# Side-chain replacements in a nanobody against a Streptomyces XRE family transcriptional regulator

Target sequence: MTNHTEFAAWVEKTAVKAGFDVDIPRSGAIGVLGAEIGTTYSTVVRVLAGERVPAYRFWPAWSEALKVPMESFRLEARKALLGEGRS

Starting nanobody, numbered sequentially along its chain: QVQLQESGGGLVQPGGSLRLSCAASGSFVRILDKGWYRQTPGNQRELVATITSSGRTKYADSLKGRFTISRENAENTVYLQMNSLKPEDTAIYYCKYDVFTRRGREVDYWGQGTQVTVSS

This is the structural model for those sequences.
Amino acid sequence: MTNHTEFAAWVEKTAVKAGFDVDIPRSGAIGVLGAEIGTTYSTVVRVLAGERVPAYRFWPAWSEALKVPMESFRLEARKALLGEGRS
Amino acid sequence: QVQLQESGGGLVQPGGSLRLSCAASGSFVRILDKGWYRQTPGNQRELVATITSSGRTKYADSLKGRFTISRENAENTVYLQMNSLKPEDTAIYYCKYDVFTRRGREVDYWGQGTQVTVSS
Repeated sequence: MTNHTEFAAWVEKTAVKAGFDVDIPRSGAIGVLGAEIGTTYSTVVRVLAGERVPAYRFWPAWSEALKVPMESFRLEARKALLGEGRS
Repeated sequence: QVQLQESGGGLVQPGGSLRLSCAASGSFVRILDKGWYRQTPGNQRELVATITSSGRTKYADSLKGRFTISRENAENTVYLQMNSLKPEDTAIYYCKYDVFTRRGREVDYWGQGTQVTVSS
């Protein structure tokens, strides 16, 4: 499973709601989000592209930056990793 | 490399409608936004409409709700529905995609353009 499209869309929408304009060209928001999380620019790009689910050790940092409960982030990340709801 | 191909242009009478399409092919990691621009001889290209990867849209004020940008969920395609066309809408219409490449760079790609002519 090389494309986590639903998870990526959720992360993007959630990031925009949290104030990170990661969908706006040249906004710098991807770099700012990465700094908030403590991860690389490249990692954020790949997560938003659906190529990667963040490593488990970073889930608290992602949930904090995205301003969602850890439980919500865990649910979405586990769905992507386990393929639940996929056809 | 990304290649864009516009289609749907042509000649139409005032008050008519056209739907432009732009299909993207090639290699990219993520599309940030897609858009339509137009250009008349002797002038700079001007924004018509954009739609971001999260679905946020922007339109030039001069269109007054006559044009609608949309995209296909299977993606790599963006549309411009143009209604209530006026002679002043006559222009070459270009699509533009803003993408991240596999090398991690943000790059703009432009289509070759499609002619729209609104004339009685």

All structures and changes in binding were computed predictions, not laboratory measurements.

## Trial 1. V29L

V29L yielded a predicted tighter binder and became the running best. In the binder's CDR1, Val29 had only grazed the target, whereas Leu29 rested against target Arg46, Ala49 and Glu51, probably owing to its longer reach.

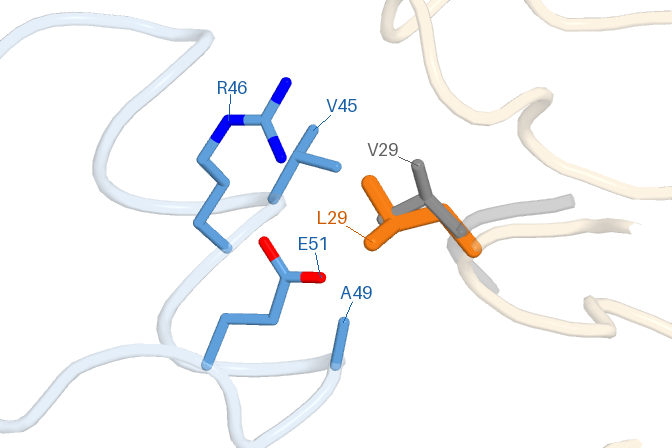
V29L beside target Arg46, Ala49 and Glu51, with the old side chain gray, the new orange and the target blue. Dashes in these pictures mark polar contacts in a single prediction; the discussion ignores those that don't recur across predictions.

## Trial 2. L32Y/V107E

The binder with L32Y/V107E was a far weaker predicted hit than the running best. Binder Tyr32 still lay against target Pro25, but Glu107 found no stable partner, and neighbouring Glu106 lost its packing against target Pro25 and Arg26. Either replacement could have been responsible.

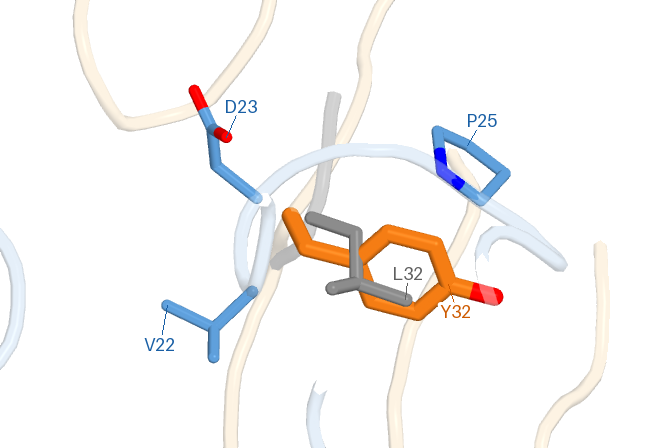
L32Y beside target Val22, Asp23 and Pro25.

## Trial 3. S53R

The S53R variant was predicted to lose considerable affinity. In CDR2, a hydrogen bond to target Glu12 became a salt bridge, but binder Ser54 lost its packing and Arg30 switched its hydrogen bond from the backbone of target Val22 to that of Leu48. Arginine's bulk may have displaced its neighbours.

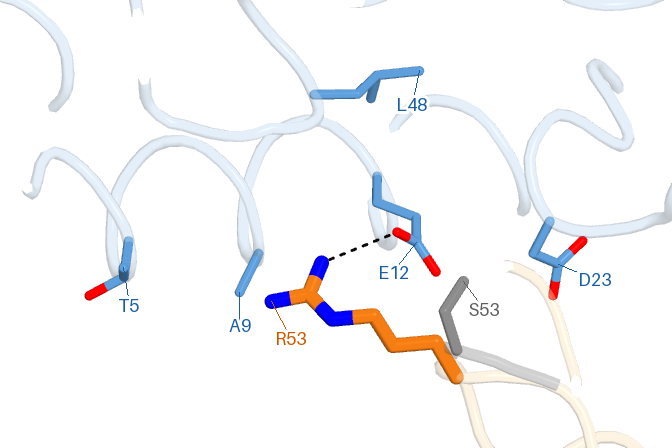
S53R near target Glu12, Asp23 and Leu48.

## Trial 4. E106W

In the presence of E106W, modelled binding appeared greatly diminished. Glu106, in the binder's CDR3, had lain against target Pro25 and held Arg26 through a salt bridge and a hydrogen bond to its backbone. The uncharged tryptophan merely brushed that arginine.

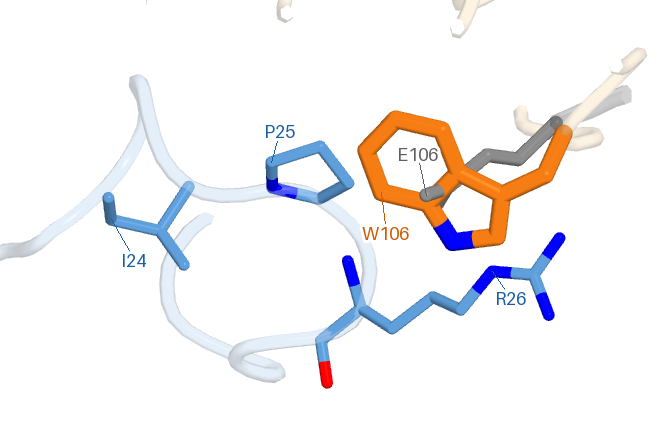
E106W beside target Pro25 and Arg26.

## Trial 5. S53I/G104T

The S53I/G104T change hurt predicted binding. Binder Thr104 gained packing against target Val45 and Arg46, but Ile53, lacking a hydroxyl, forfeited the hydrogen bond to target Glu12. The loss may have outweighed the gain.

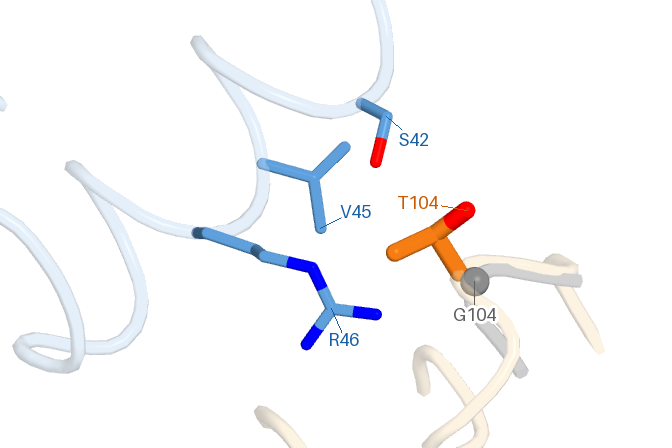
G104T beside target Ser42, Val45 and Arg46.

## Trial 6. D98V

Under D98V, the predicted interaction was favoured, and the replacement was kept. Both side chains met target Pro25, whose nonpolar ring presumably suited valine better than a carboxylate. Binder Ser54 and Glu106 also gained backbone hydrogen bonds to target Glu12 and Arg26, respectively.

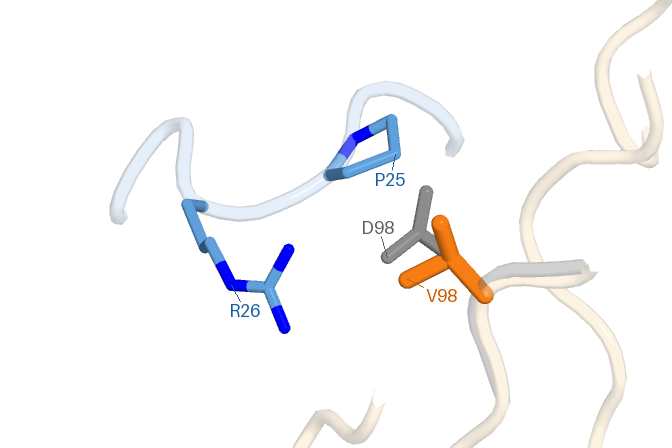
D98V beside target Pro25 and Arg26.

## Trial 7. L29N

L29N yielded a predicted looser binder. Binder Leu29 had covered target Val45, Ala49 and Glu51, while the similarly sized but polar asparagine held no lasting contact. This suggested a preference for hydrocarbon at this patch.

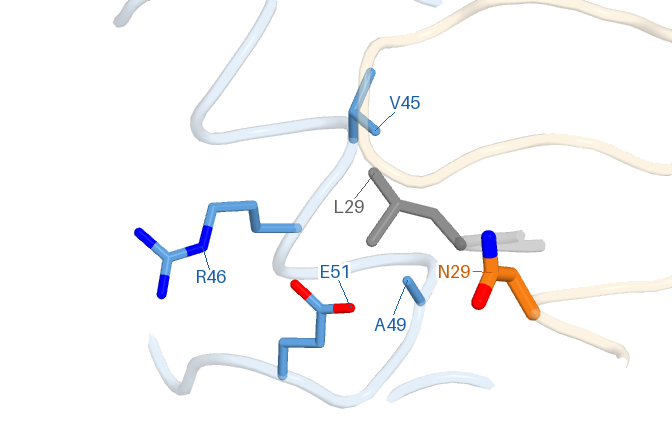
L29N near target Val45, Ala49 and Glu51.

## Trial 8. S53Q/G104I

The binder with S53Q/G104I was predicted to be comparable to the running best and was not kept. Binder Ile104 reached target Tyr41, Val45 and Arg46, while Gln53 lost the hydrogen bond to target Glu12. The two effects possibly cancelled.

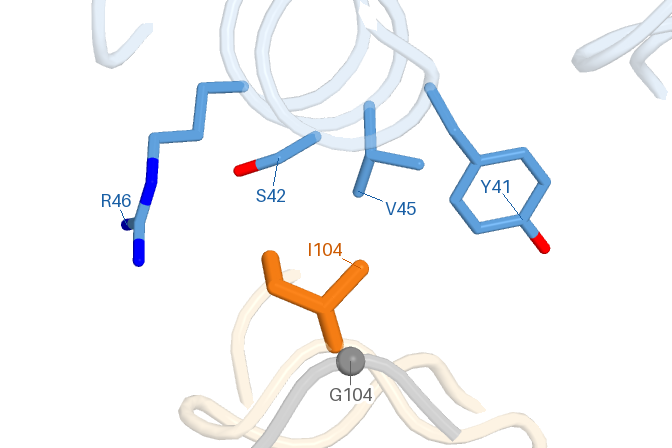
G104I beside target Tyr41, Val45 and Arg46.

## Trial 9. F100T/V107I

The F100T/V107I variant was predicted to gain affinity and became the running best. Binder Thr100 retained target Val45 but gave up Ile30 and Tyr41, and binder Ile107, like valine before it, only skimmed target Arg26. These contacts did not explain the gain.

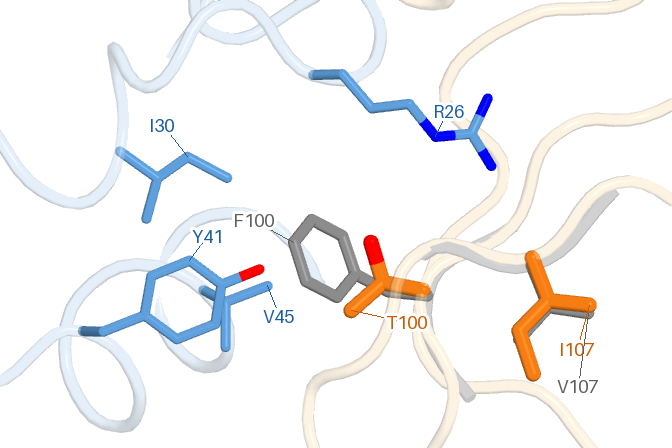
F100T/V107I with target Arg26, Ile30, Tyr41 and Val45.

## Trial 10. R30Y/D33S/S53P

With R30Y/D33S/S53P, computed binding appeared sharply diminished. Binder Tyr30 kept nonpolar contacts but lacked arginine's salt bridge to target Glu12 and hydrogen bond to the Val22 backbone. Binder Pro53 also lost its bond to target Glu12, and binder Ser33 scarcely reached target Pro25. The three effects could not be separated.

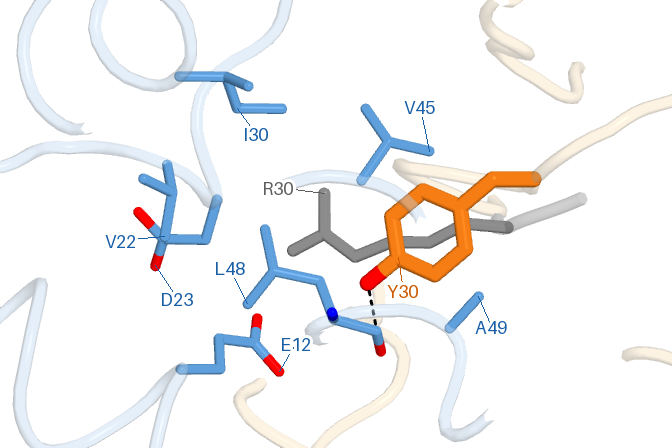
R30Y among target Glu12, Val22, Leu48 and Ala49.

## Trial 11. R56V

The R56V change hurt predicted binding. Binder Arg56 had formed salt bridges with target Asp21 and Asp23 and leaned on Ile24. Short, uncharged valine kept none of these contacts, suggesting that this acidic loop favoured a long, positive partner.

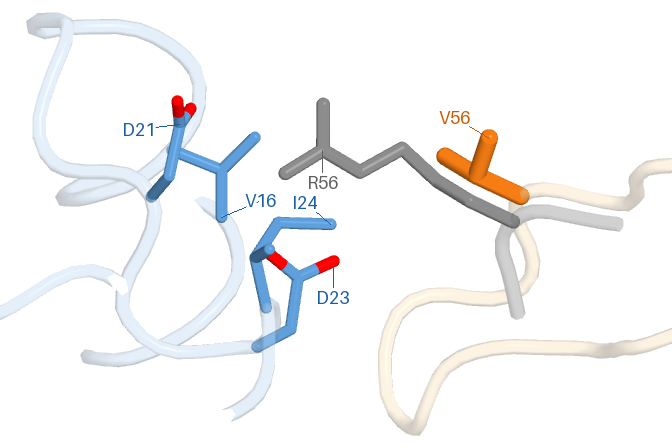
R56V near target Asp21, Asp23 and Ile24.

## Trial 12. L29I/T100F

Under L29I/T100F, the modelled interaction was disfavoured. Binder Ile29 kept target Ala49 but lost Val45 and Glu51, and the restored binder Phe100 met target Ile30 instead of Val45. Reduced coverage of that valine was a plausible cause.

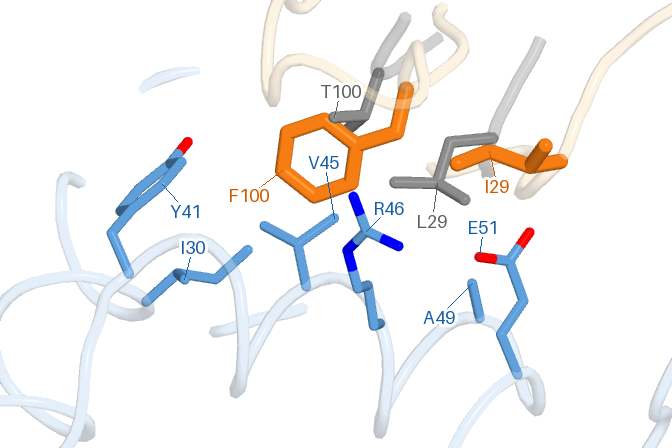
L29I/T100F with target Ile30, Val45, Ala49 and Glu51.

## Trial 13. L29I/T100F/G104V

L29I/T100F/G104V yielded a predicted tighter binder, and all three replacements were carried forward. Binder Val104 exchanged glycine's backbone hydrogen bond to target Tyr41 for packing against Tyr41, Ser42 and Val45. Binder Phe100 now spanned target Ile30, Tyr41 and Val45, while binder Ile29 met target Ala49 and Glu51. Only G104V distinguished this variant from the previous one, so it accounted for the reversal, probably by filling space against the target helix.

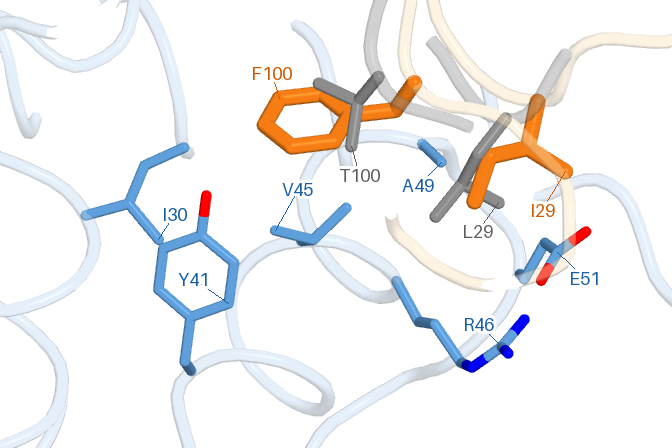
L29I/T100F with target Ile30, Tyr41, Val45 and Ala49.

## Trial 14. S53Y/E106S

The binder with S53Y/E106S was a far weaker predicted hit. It could not be placed reliably on the target, leaving its contacts unknown. The replaced side chains had bonded to target Glu12 and Arg26.

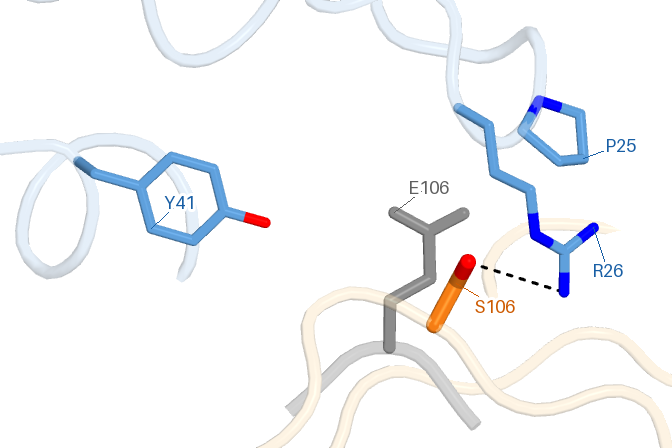
E106S with target Pro25, Arg26 and Tyr41.

## Trial 15. L32G/F100V/E106W

The L32G/F100V/E106W variant was expected to keep about the affinity of the running best and was not adopted. Binder Gly32 and Val100 shed contacts, while Ile31 gained target Glu12 and Leu48. Unlike in trial 4, binder Trp106 settled against target Pro25 and Arg26, with a backbone hydrogen bond to the latter. The smaller residues may have made room for it.

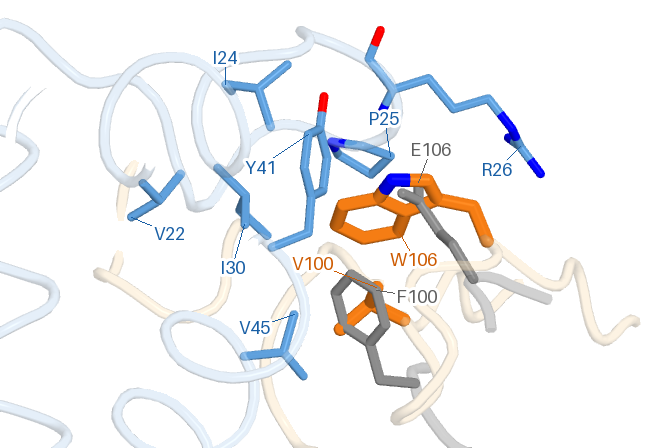
F100V/E106W with target Pro25, Arg26 and Val45.

## Trial 16. I29T/S53T

In the presence of I29T/S53T, predicted binding appeared greatly diminished. Binder Thr53 preserved the hydrogen bond to target Glu12, but binder Thr29 lost close contact with target Ala49 and Glu51. This echoed L29N, although neither replacement was tested alone.

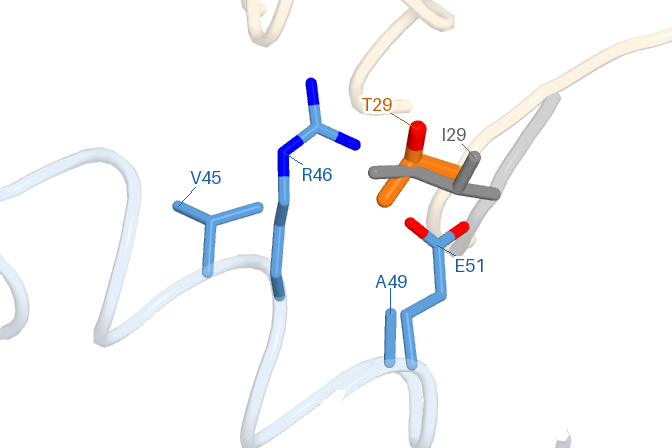
I29T near target Val45, Ala49 and Glu51.

## Trial 17. V104A/E106K/D108N

The V104A/E106K/D108N change severely hurt predicted binding, and no dependable bound arrangement emerged. It trimmed the binder's valine facing the helix and removed both acidic partners of target Arg26, one in favour of a potentially repulsive lysine.

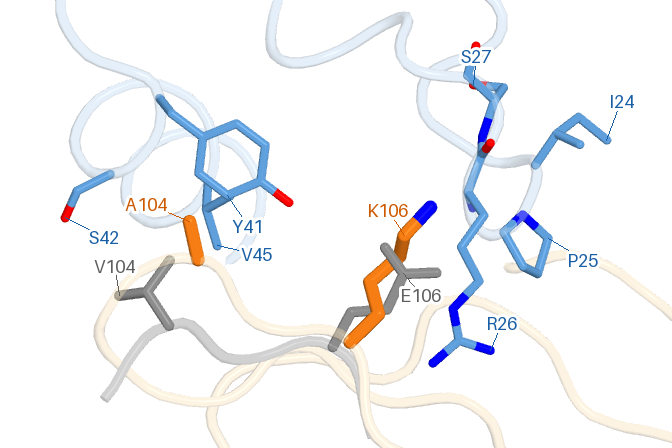
V104A/E106K laid onto the earlier design's pose, beside target Arg26, Tyr41 and Val45.

## Trial 18. T52S

Under T52S, the predicted interaction was essentially unaffected, and threonine was retained. Binder Ser52 kept both the hydrogen bond and the packing with target Asp23, suggesting that the methyl group contributed little.

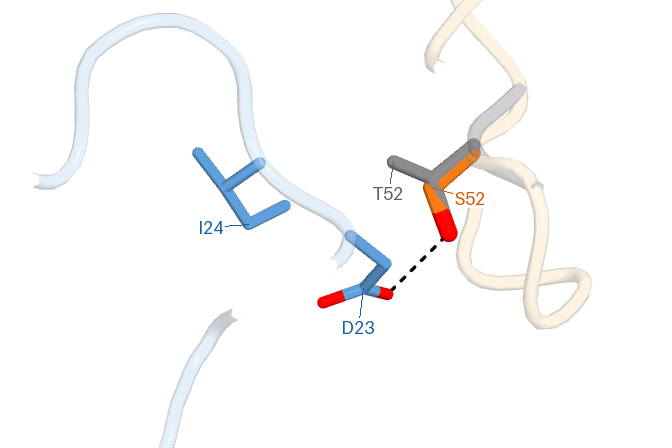
T52S beside target Asp23 and Ile24.

## What the target favoured

The overall best design, from trial 13, carried V29I/D98V/G104V/V107I. Its interface was modelled with confidence, and its predicted binding far exceeded that of the starting nanobody.

Final sequence: QVQLQESGGGLVQPGGSLRLSCAASGSFIRILDKGWYRQTPGNQRELVATITSSGRTKYADSLKGRFTISRENAENTVYLQMNSLKPEDTAIYYCKYVVFTRRVREIDYWGQGTQVTVSS

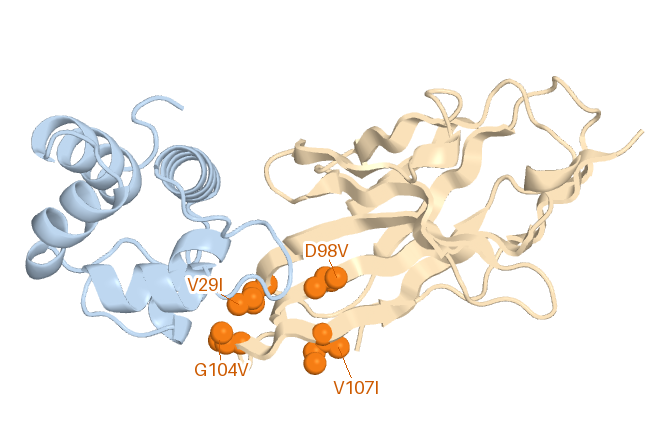
The final complex, with the target pale blue, the binder pale orange and the side chains differing from the start as orange spheres.

The predictions favoured complementary charges: binder Arg30 against target Glu12, binder Arg56 against target Asp21 and Asp23, and binder Glu106 and Asp108 against target Arg26. Small hydroxyl side chains at binder positions 52 to 54 supplied hydrogen bonds to target Glu12 and Asp23.

They also favoured aliphatic binder residues: leucine or, in the final combination, isoleucine at 29 against target Ala49, valine at 98 against target Pro25, and valine at 104 against target Tyr41 and Val45. Binder position 100 accepted phenylalanine or smaller residues, depending on context.

The changes to avoid, on these predictions, were polar residues at binder position 29, loss of Arg56, and replacement of Ser53, which never featured in an improvement. Removing binder Glu106 was also risky, having been tolerated only as tryptophan alongside L32G/F100V.